Engineer: The target is a protein adenylyltransferase.

Target sequence: MLTADDILGALAEHRERIRSLGVRRIGVFGSFARGEEHEESDIDILIEFKEGGRSFDTYMDLKFFLEDLFGRRVDLVDRDAIKPALAPHILRNVRYVPGV

Starting minibinder sequence: MTEAERREEERLFRKLRRLEEAGRIDEAMALLRQIAREHPLYARAAYSLMSLLRPDENPYEPIPF

Backbone model:
């Protein structure tokens, strides 16, 4: 069964590709980050774009790349799209790719 | 994801990409709101894309954890 550690490892292996899509930081949150995932759980990924890297195309390209990589649906969440009142709640459990 | 699910996702978001490329941002926003209402699996993606297209509107709705 896929785990948060498996996800983080795969993201780290593809770090340069992910950075080329305008990403400054990437991490796992939600059920995987809490250890509550099921065999068919969607993967919740949080991203922070670098300055000037936010675009419709880079978001879409990254989402489809990650779905190909993991073979399941990825909920890709832009950190800057989160309402300020919700940010602490989401960020409390985020596990970022090491060395970011 | 089944191959059929993947093709449907690609079709839906390709339409969005075409609208954005044509500068038809109001239409892209309307489609994104429809996606958020009608496709719970894509609601977070739809809100992220709305924020990318219109950053000053703060369209991201609270999503339960």
């Amino acid at each position: 069964m896929l785990t948060a550690d498996d996800i983080l490892g795969a993201l780290a292996e593809h770090r340069e590709r992910i950075r080329s899509l305008g990403v400054r930081r990437i991490g796992v949150f939600g059920s995987f980050a809490r250890g509550e995932e099921h065999e068919e759980s969607d993967i919740d990924i949080l991203i922070e774009f670098k300055e000037g890297g936010r675009s419709f195309d880079t978001y879409m390209d990254l989402k489809f790349f990650l779905e190909d990589l993991f073979g399941r649906r990825v909920d890709l969440v832009d950190r800057d799209a989160i309402k300020p009142a919700l940010a602490p709640h989401i960020l409390r459990n985020v596990r970022y790719v090491p060395g970011v | 994801m089944t191959e059929a699910e993947r093709r449907e996702e690609e079709r839906l978001f390709r339409k969005l990409r075409r609208l954005e490329e044509a500068g038809r941002i109001d239409e892209a926003m309307a489609l994104l709101r429809q996606i958020a209402r009608e496709h719970p699996l894509y609601a977070r993606a739809a809100y992220s894309l709305m924020s990318l297209l219109r950053p000053d509107e703060n369209p991201y709705e609270p999503i339960p954890f």

Analyst: Every structure and outcome here is a computed prediction, not a measurement.

Engineer: The first mutant takes binder phenylalanine 13 to tyrosine in helix 1 and serine 48 to valine in helix 3. Phe13 rests against target Met60 and Phe64, and Ser48 against target Tyr59. Is it tighter or looser than the start, our reference?

Analyst: Neither; predicted affinity is about the same, so the reference stays. Tyr13 adds contact with target Phe56, and Val48 still meets Tyr59.

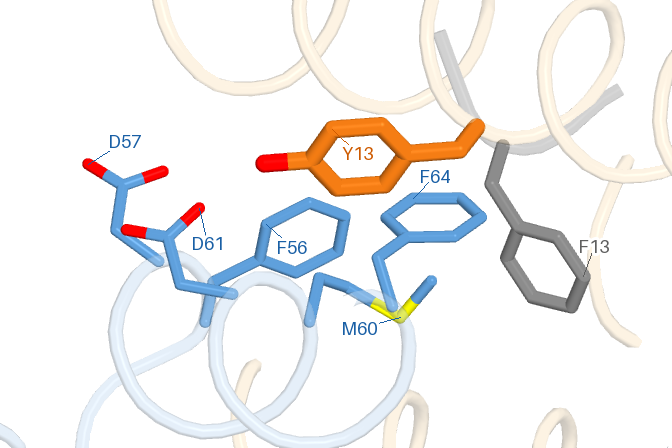
Phenylalanine 13 (gray) to tyrosine (orange), with target residues including Phe56, Met60 and Phe64 in blue. Throughout, dashed lines are the polar contacts of just the one model drawn; only those that persist from model to model count as bonds in the text.

Engineer: Characterise glutamate 9 to aspartate, glutamate 10 to histidine and tyrosine 60 to threonine together. In helix 1, Glu9 pairs with target Lys63, and both glutamates touch target Phe64, Glu10 only faintly. Loop residue Tyr60 lies against target Ala81 and Ile82.

Analyst: Predicted binding is impaired. The binder cannot be placed reliably, so contacts cannot show which mutation is responsible.

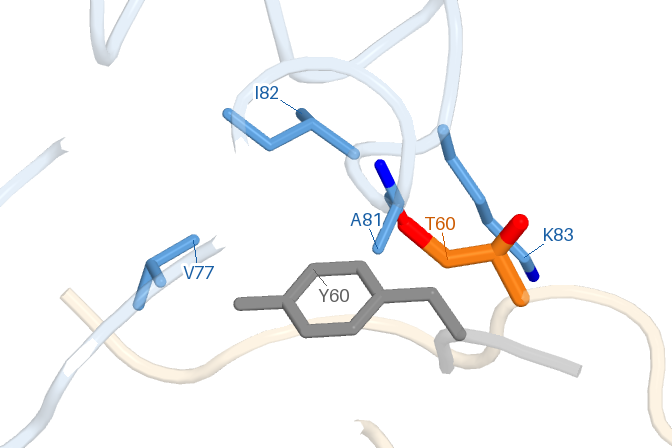
Tyrosine 60 to threonine, with target Ala81 and Ile82.

Engineer: Is combining glutamate 10 to aspartate, tyrosine 42 to phenylalanine and serine 48 to arginine an improvement? Glu10 grazes target Phe64, Tyr42 in helix 3 grazes target Arg73, and Ser48 meets target Tyr59.

Analyst: No, it is predicted to be roughly equal. Arg48 adds a salt bridge to target Asp75 and a hydrogen bond to target Leu76's backbone. Losses elsewhere, including binder Arg44's bridge to target Asp44, may offset these.

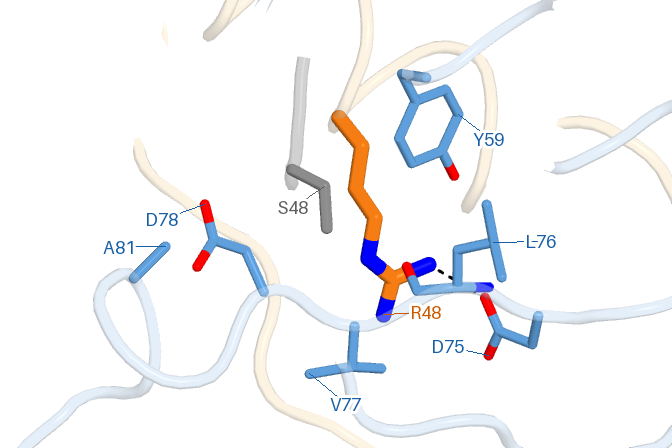
Serine 48 to arginine, with target Tyr59, Asp75 and Leu76.

Engineer: Does arginine 17 to asparagine, with asparagine 58 to phenylalanine, tighten or loosen the complex? Arg17 in helix 1 bridges to target Asp57 and Asp61 and touches Met60. Loop residue Asn58 skims target Ala81.

Analyst: It greatly loosens the modelled complex, leaving the binder's placement uncertain. Losing a positive charge beside two acids is a plausible cause, though neither mutation is isolated.

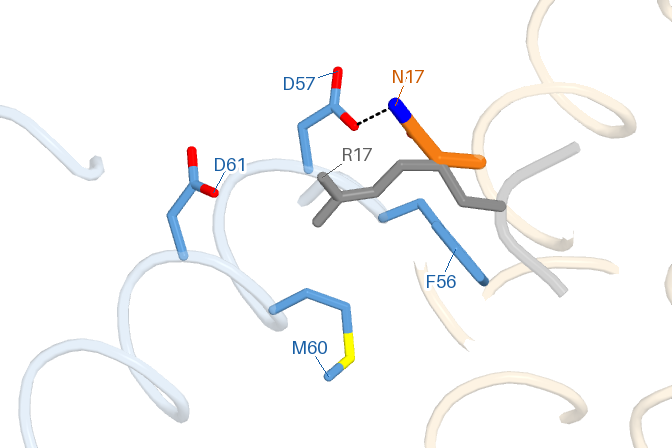
Arginine 17 to asparagine, with target Asp57, Met60 and Asp61.

Engineer: Binder Glu10 hardly reaches target Phe64. Is the glutamate 10 to arginine mutant tighter or looser?

Analyst: Neither, in the prediction. Arg10 lies against Phe64 and pairs with target Asp68, while binder Phe65 loses target Ile90. The added salt bridge brings no evident net gain.

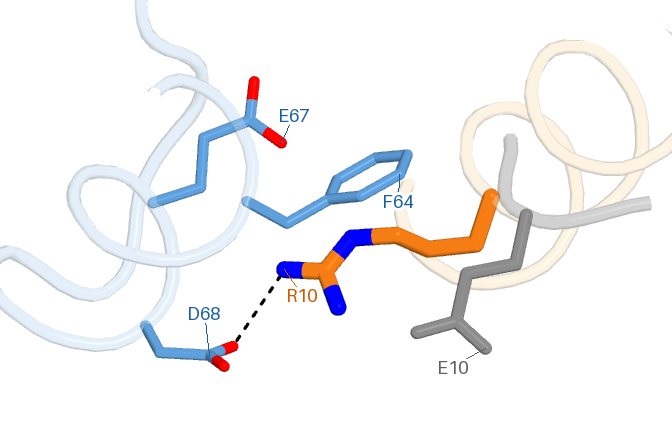
Glutamate 10 to arginine, with target Phe64 and Asp68.

Engineer: Characterise tyrosine 60 to leucine, replacing the binder ring that meets target Ala81 and Ile82.

Analyst: Predicted binding is essentially unchanged. Leu60 only brushes target Lys83, which suggests the ring's contacts are dispensable.

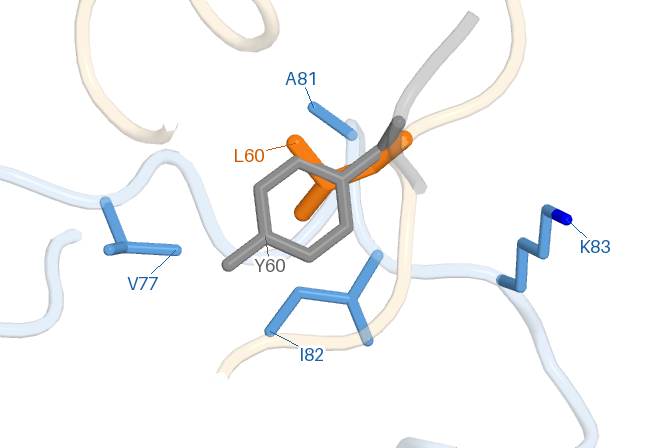
Tyrosine 60 to leucine, with target Ala81, Ile82 and Lys83.

Engineer: Leu52, in binder helix 3, sits against target Arg54, Ser55 and Tyr59. Is leucine 52 to isoleucine an improvement?

Analyst: Yes, a predicted improvement, and it becomes the reference. Ile52 has the same partners, so contacts alone don't explain it. Branching nearer the backbone may fit this surface better.

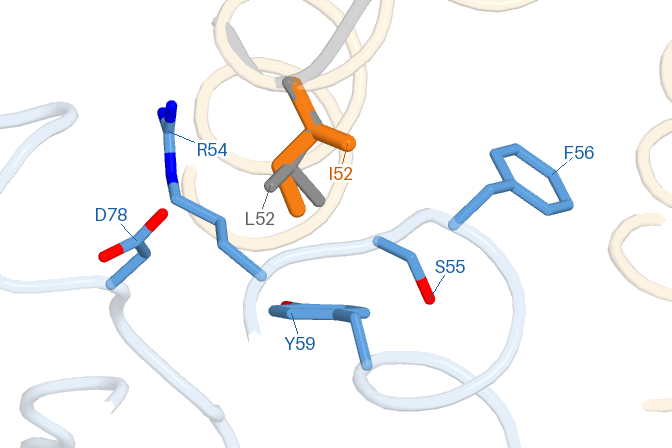
Leucine 52 to isoleucine, with target Arg54, Ser55 and Tyr59.

Engineer: Glu5, in binder helix 1, forms a salt bridge with target Arg73. Does glutamate 5 to tyrosine tighten or loosen the complex?

Analyst: Neither; the modelled complex is about as tight, and the mutation is dropped. Tyr5 leans on Arg73 and hydrogen-bonds to target Lys63 and Glu67, apparently an even trade for the bridge.

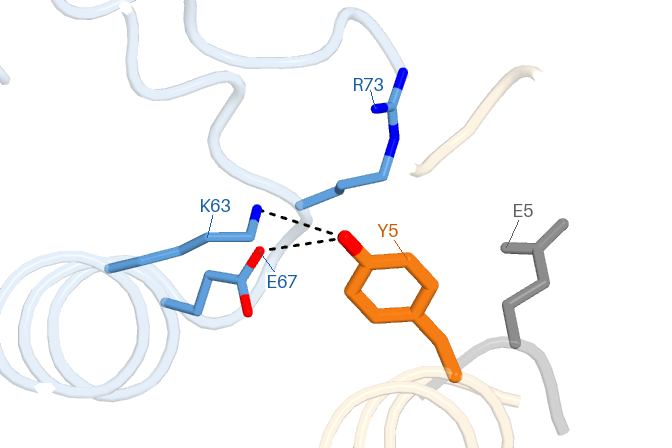
Glutamate 5 to tyrosine, with target Lys63, Glu67 and Arg73.

Engineer: Leu41, in binder helix 3, also touches target Arg73. Is the leucine 41 to glutamate mutant tighter or looser?

Analyst: Tighter in the prediction, making it the new reference. Glu41 still rests against Arg73. No salt bridge appears, but an acid probably suits that positive neighbour better than a hydrocarbon does.

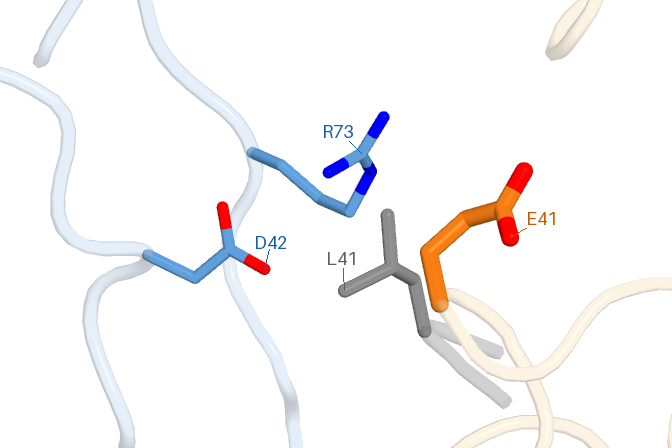
Leucine 41 to glutamate, with target Asp42 and Arg73.

Engineer: Characterise glutamate 9 to histidine. In this reference, binder Glu9 touches target Phe64 and sits near the like charge of target Glu67.

Analyst: Predicted binding is severely impaired. His9 hydrogen-bonds to Glu67 but leaves Phe64, and binder Met1 loses target Arg72. The acid may be valuable because target Lys63 and Arg73 are nearby, outweighing any repulsion.

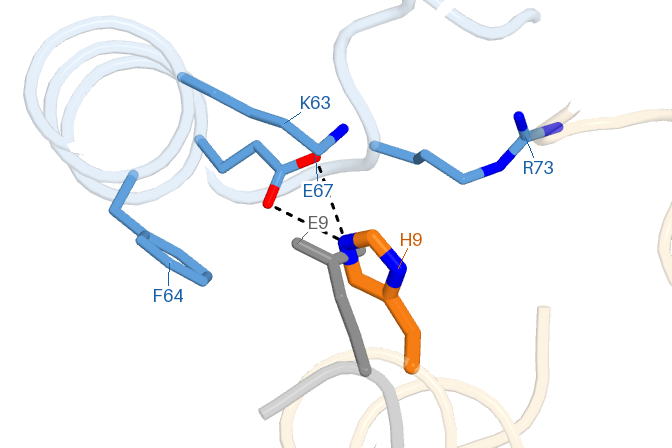
Glutamate 9 to histidine, with target Lys63, Phe64, Glu67 and Arg73.

Engineer: Binder Ile52 contacts target Arg54, Ser55 and Tyr59. Is isoleucine 52 to valine an improvement?

Analyst: No, a large predicted step backward. Val52 touches target Phe56 instead of Tyr59, and binder Phe13 loses target Lys63 and Phe64. One carbon smaller than leucine or isoleucine, valine may be too short to reach Tyr59.

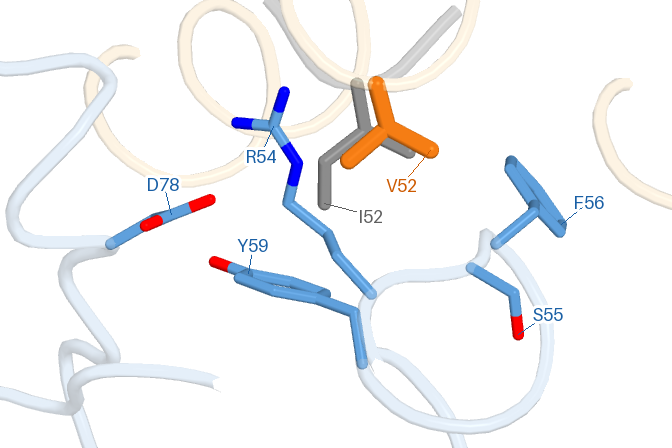
Isoleucine 52 to valine, with target Arg54, Phe56 and Tyr59.

Engineer: Take glutamate 10 to arginine, serine 48 to isoleucine and serine 51 to phenylalanine together. Glu10 now has no stable partner. Ser48 meets target Tyr59 and hydrogen-bonds to target Asp78's backbone. Ser51, also in helix 3, hydrogen-bonds to target Arg54 and touches Ala81. Does the complex tighten or loosen?

Analyst: The modelled complex tightens, and all three join the reference. On the target, Arg10 engages Phe64 and Asp68, Ile48 covers Tyr59 and Val77, and Phe51 meets Arg54, Asp80 and Ala81. Arg10 alone was neutral earlier, so broader nonpolar packing may explain the gain, though no single mutation can be credited.

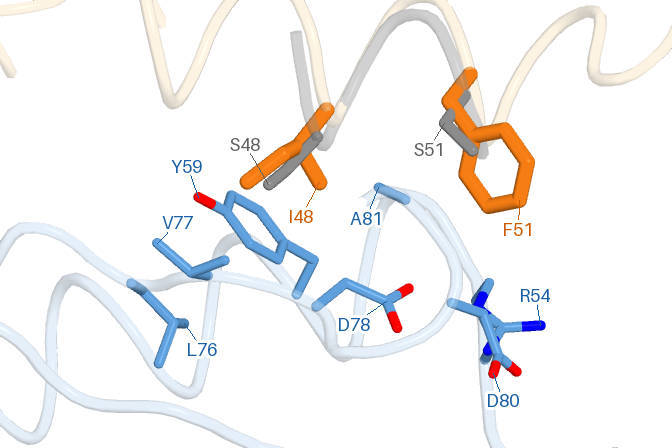
Serine 48 to isoleucine and serine 51 to phenylalanine, with target Arg54, Tyr59, Val77, Asp80 and Ala81.

Engineer: Is a mutant with arginine 17 to alanine, glutamate 41 to aspartate and phenylalanine 65 to arginine tighter or looser? Arg17 pairs with target Asp57 and Asp61, Glu41 touches target Arg73, and Phe65, ending the binder's tail, meets target Phe29 and Ile90.

Analyst: Looser, by prediction. Asp41 gains a salt bridge to Arg73, but Ala17 merely touches target Phe56 and Arg65 only grazes target Arg34. The lost charge pairs, the lost aromatic packing or both probably outweigh that bridge.

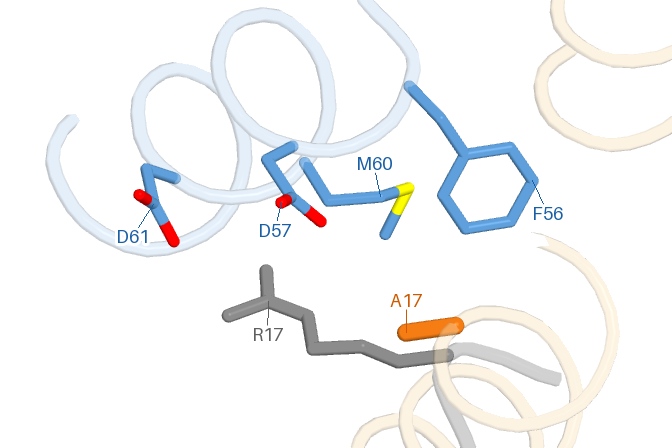
Arginine 17 to alanine, with target Phe56, Asp57 and Asp61.

Engineer: Characterise glutamate 21 to arginine. Glu21, in binder helix 1, lies near the similarly charged target Asp57.

Analyst: Predicted binding is about unchanged, so the reference stays. Arg21 pairs with Asp57, perhaps adding little because binder Arg17 already serves that acid.

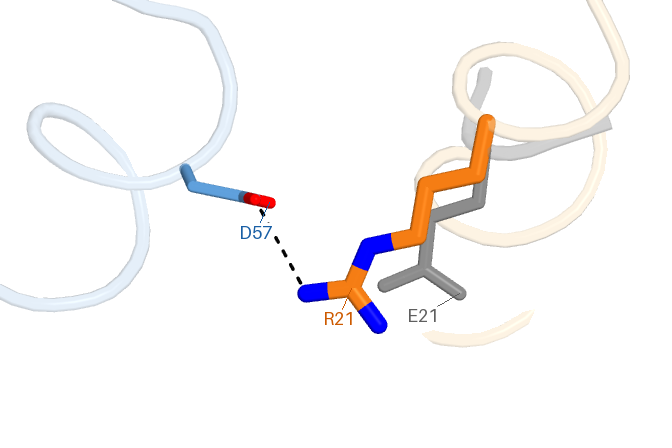
Glutamate 21 to arginine, with target Asp57.

Engineer: Is leucine 16 to alanine, with tyrosine 42 to leucine, an improvement? Leu16 in helix 1 presses on target Phe56, while Tyr42 skims target Arg73.

Analyst: Yes, a predicted improvement, and both enter the reference. Each new side chain makes only glancing contact. Elsewhere, binder Glu9 gains a bridge to target Arg73, binder Arg10 hydrogen-bonds to target Phe64's backbone, and binder Arg17 reaches target Met60. The smaller residues may let helix 1 settle better, but their effects can't be separated.

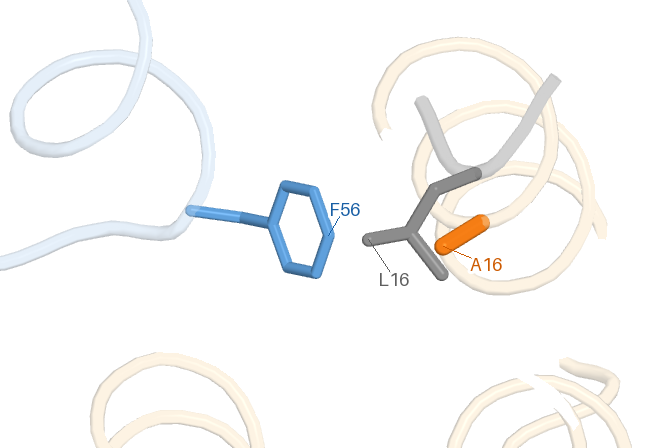
Leucine 16 to alanine, with target Phe56.

Engineer: Leu49, in binder helix 3, sits against target Phe56 and Tyr59. Does leucine 49 to phenylalanine tighten or loosen the complex?

Analyst: Neither; modelled binding is about the same, so Leu49 stays. Phe49 also reaches target Met60, but binder Phe13 loses that residue and binder Ala45 loses Tyr59. The ring seems mostly to redistribute packing.

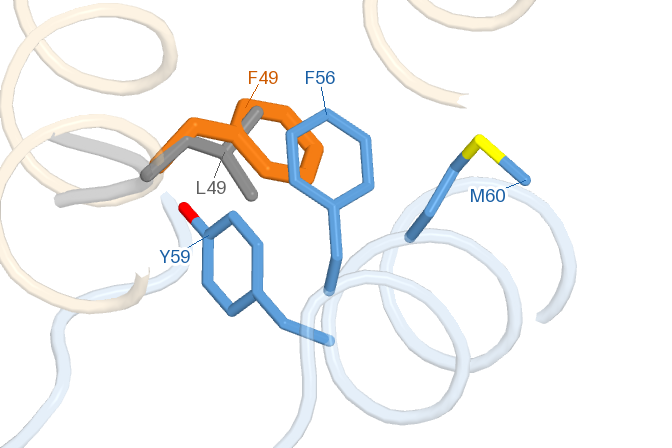
Leucine 49 to phenylalanine, with target Phe56, Tyr59 and Met60.

Engineer: Which design ranks highest overall?

Analyst: The current reference, carrying Arg10, Ala16, Glu41, Leu42, Ile48, Phe51 and Ile52. It is predicted to bind far better than the start, with a confidently modelled interface.

Final sequence: MTEAERREERRLFRKARRLEEAGRIDEAMALLRQIAREHPELARAAYILMFILRPDENPYEPIPF

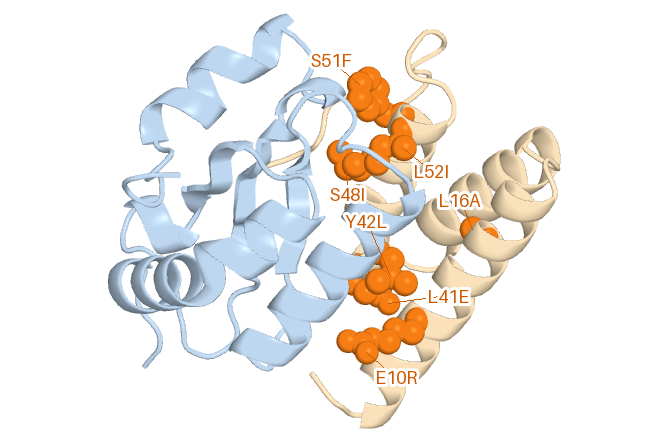
The final complex, with the target pale blue, the binder pale orange and side chains that differ from the start as orange spheres.

Engineer: What does this target want from a binder?

Analyst: The predictions favor nonpolar packing on the target helix bearing Phe56, Tyr59 and Met60, supplied by binder Phe13, Ala45, Ile48, Leu49, Ile52 and Leu53. Shape matters at position 52, where isoleucine beats leucine and valine falls far behind isoleucine. Binder Ile48 and Phe51, favored together with Arg10, extend that surface to target Val77 and Ala81, while binder Phe65 covers target Phe29 and Ile90.

Around this core, they favor complementary charges: glutamate at binder positions 9 and 41, near target Lys63 and Arg73. Binder arginines face the target's acids, with 6 and 10 at Asp68, 17 at Asp57, and 44 at Asp44 and Asp75. Smaller residues at binder positions 16 and 42 are favored as a pair.

The predictions argue against histidine at 9 and valine at 52 and, less certainly because those mutations came in groups, against removing Arg17 or Phe65. An extra salt bridge is not enough by itself: arginine at 10 or 21 alone forms one and leaves predicted binding about where it was.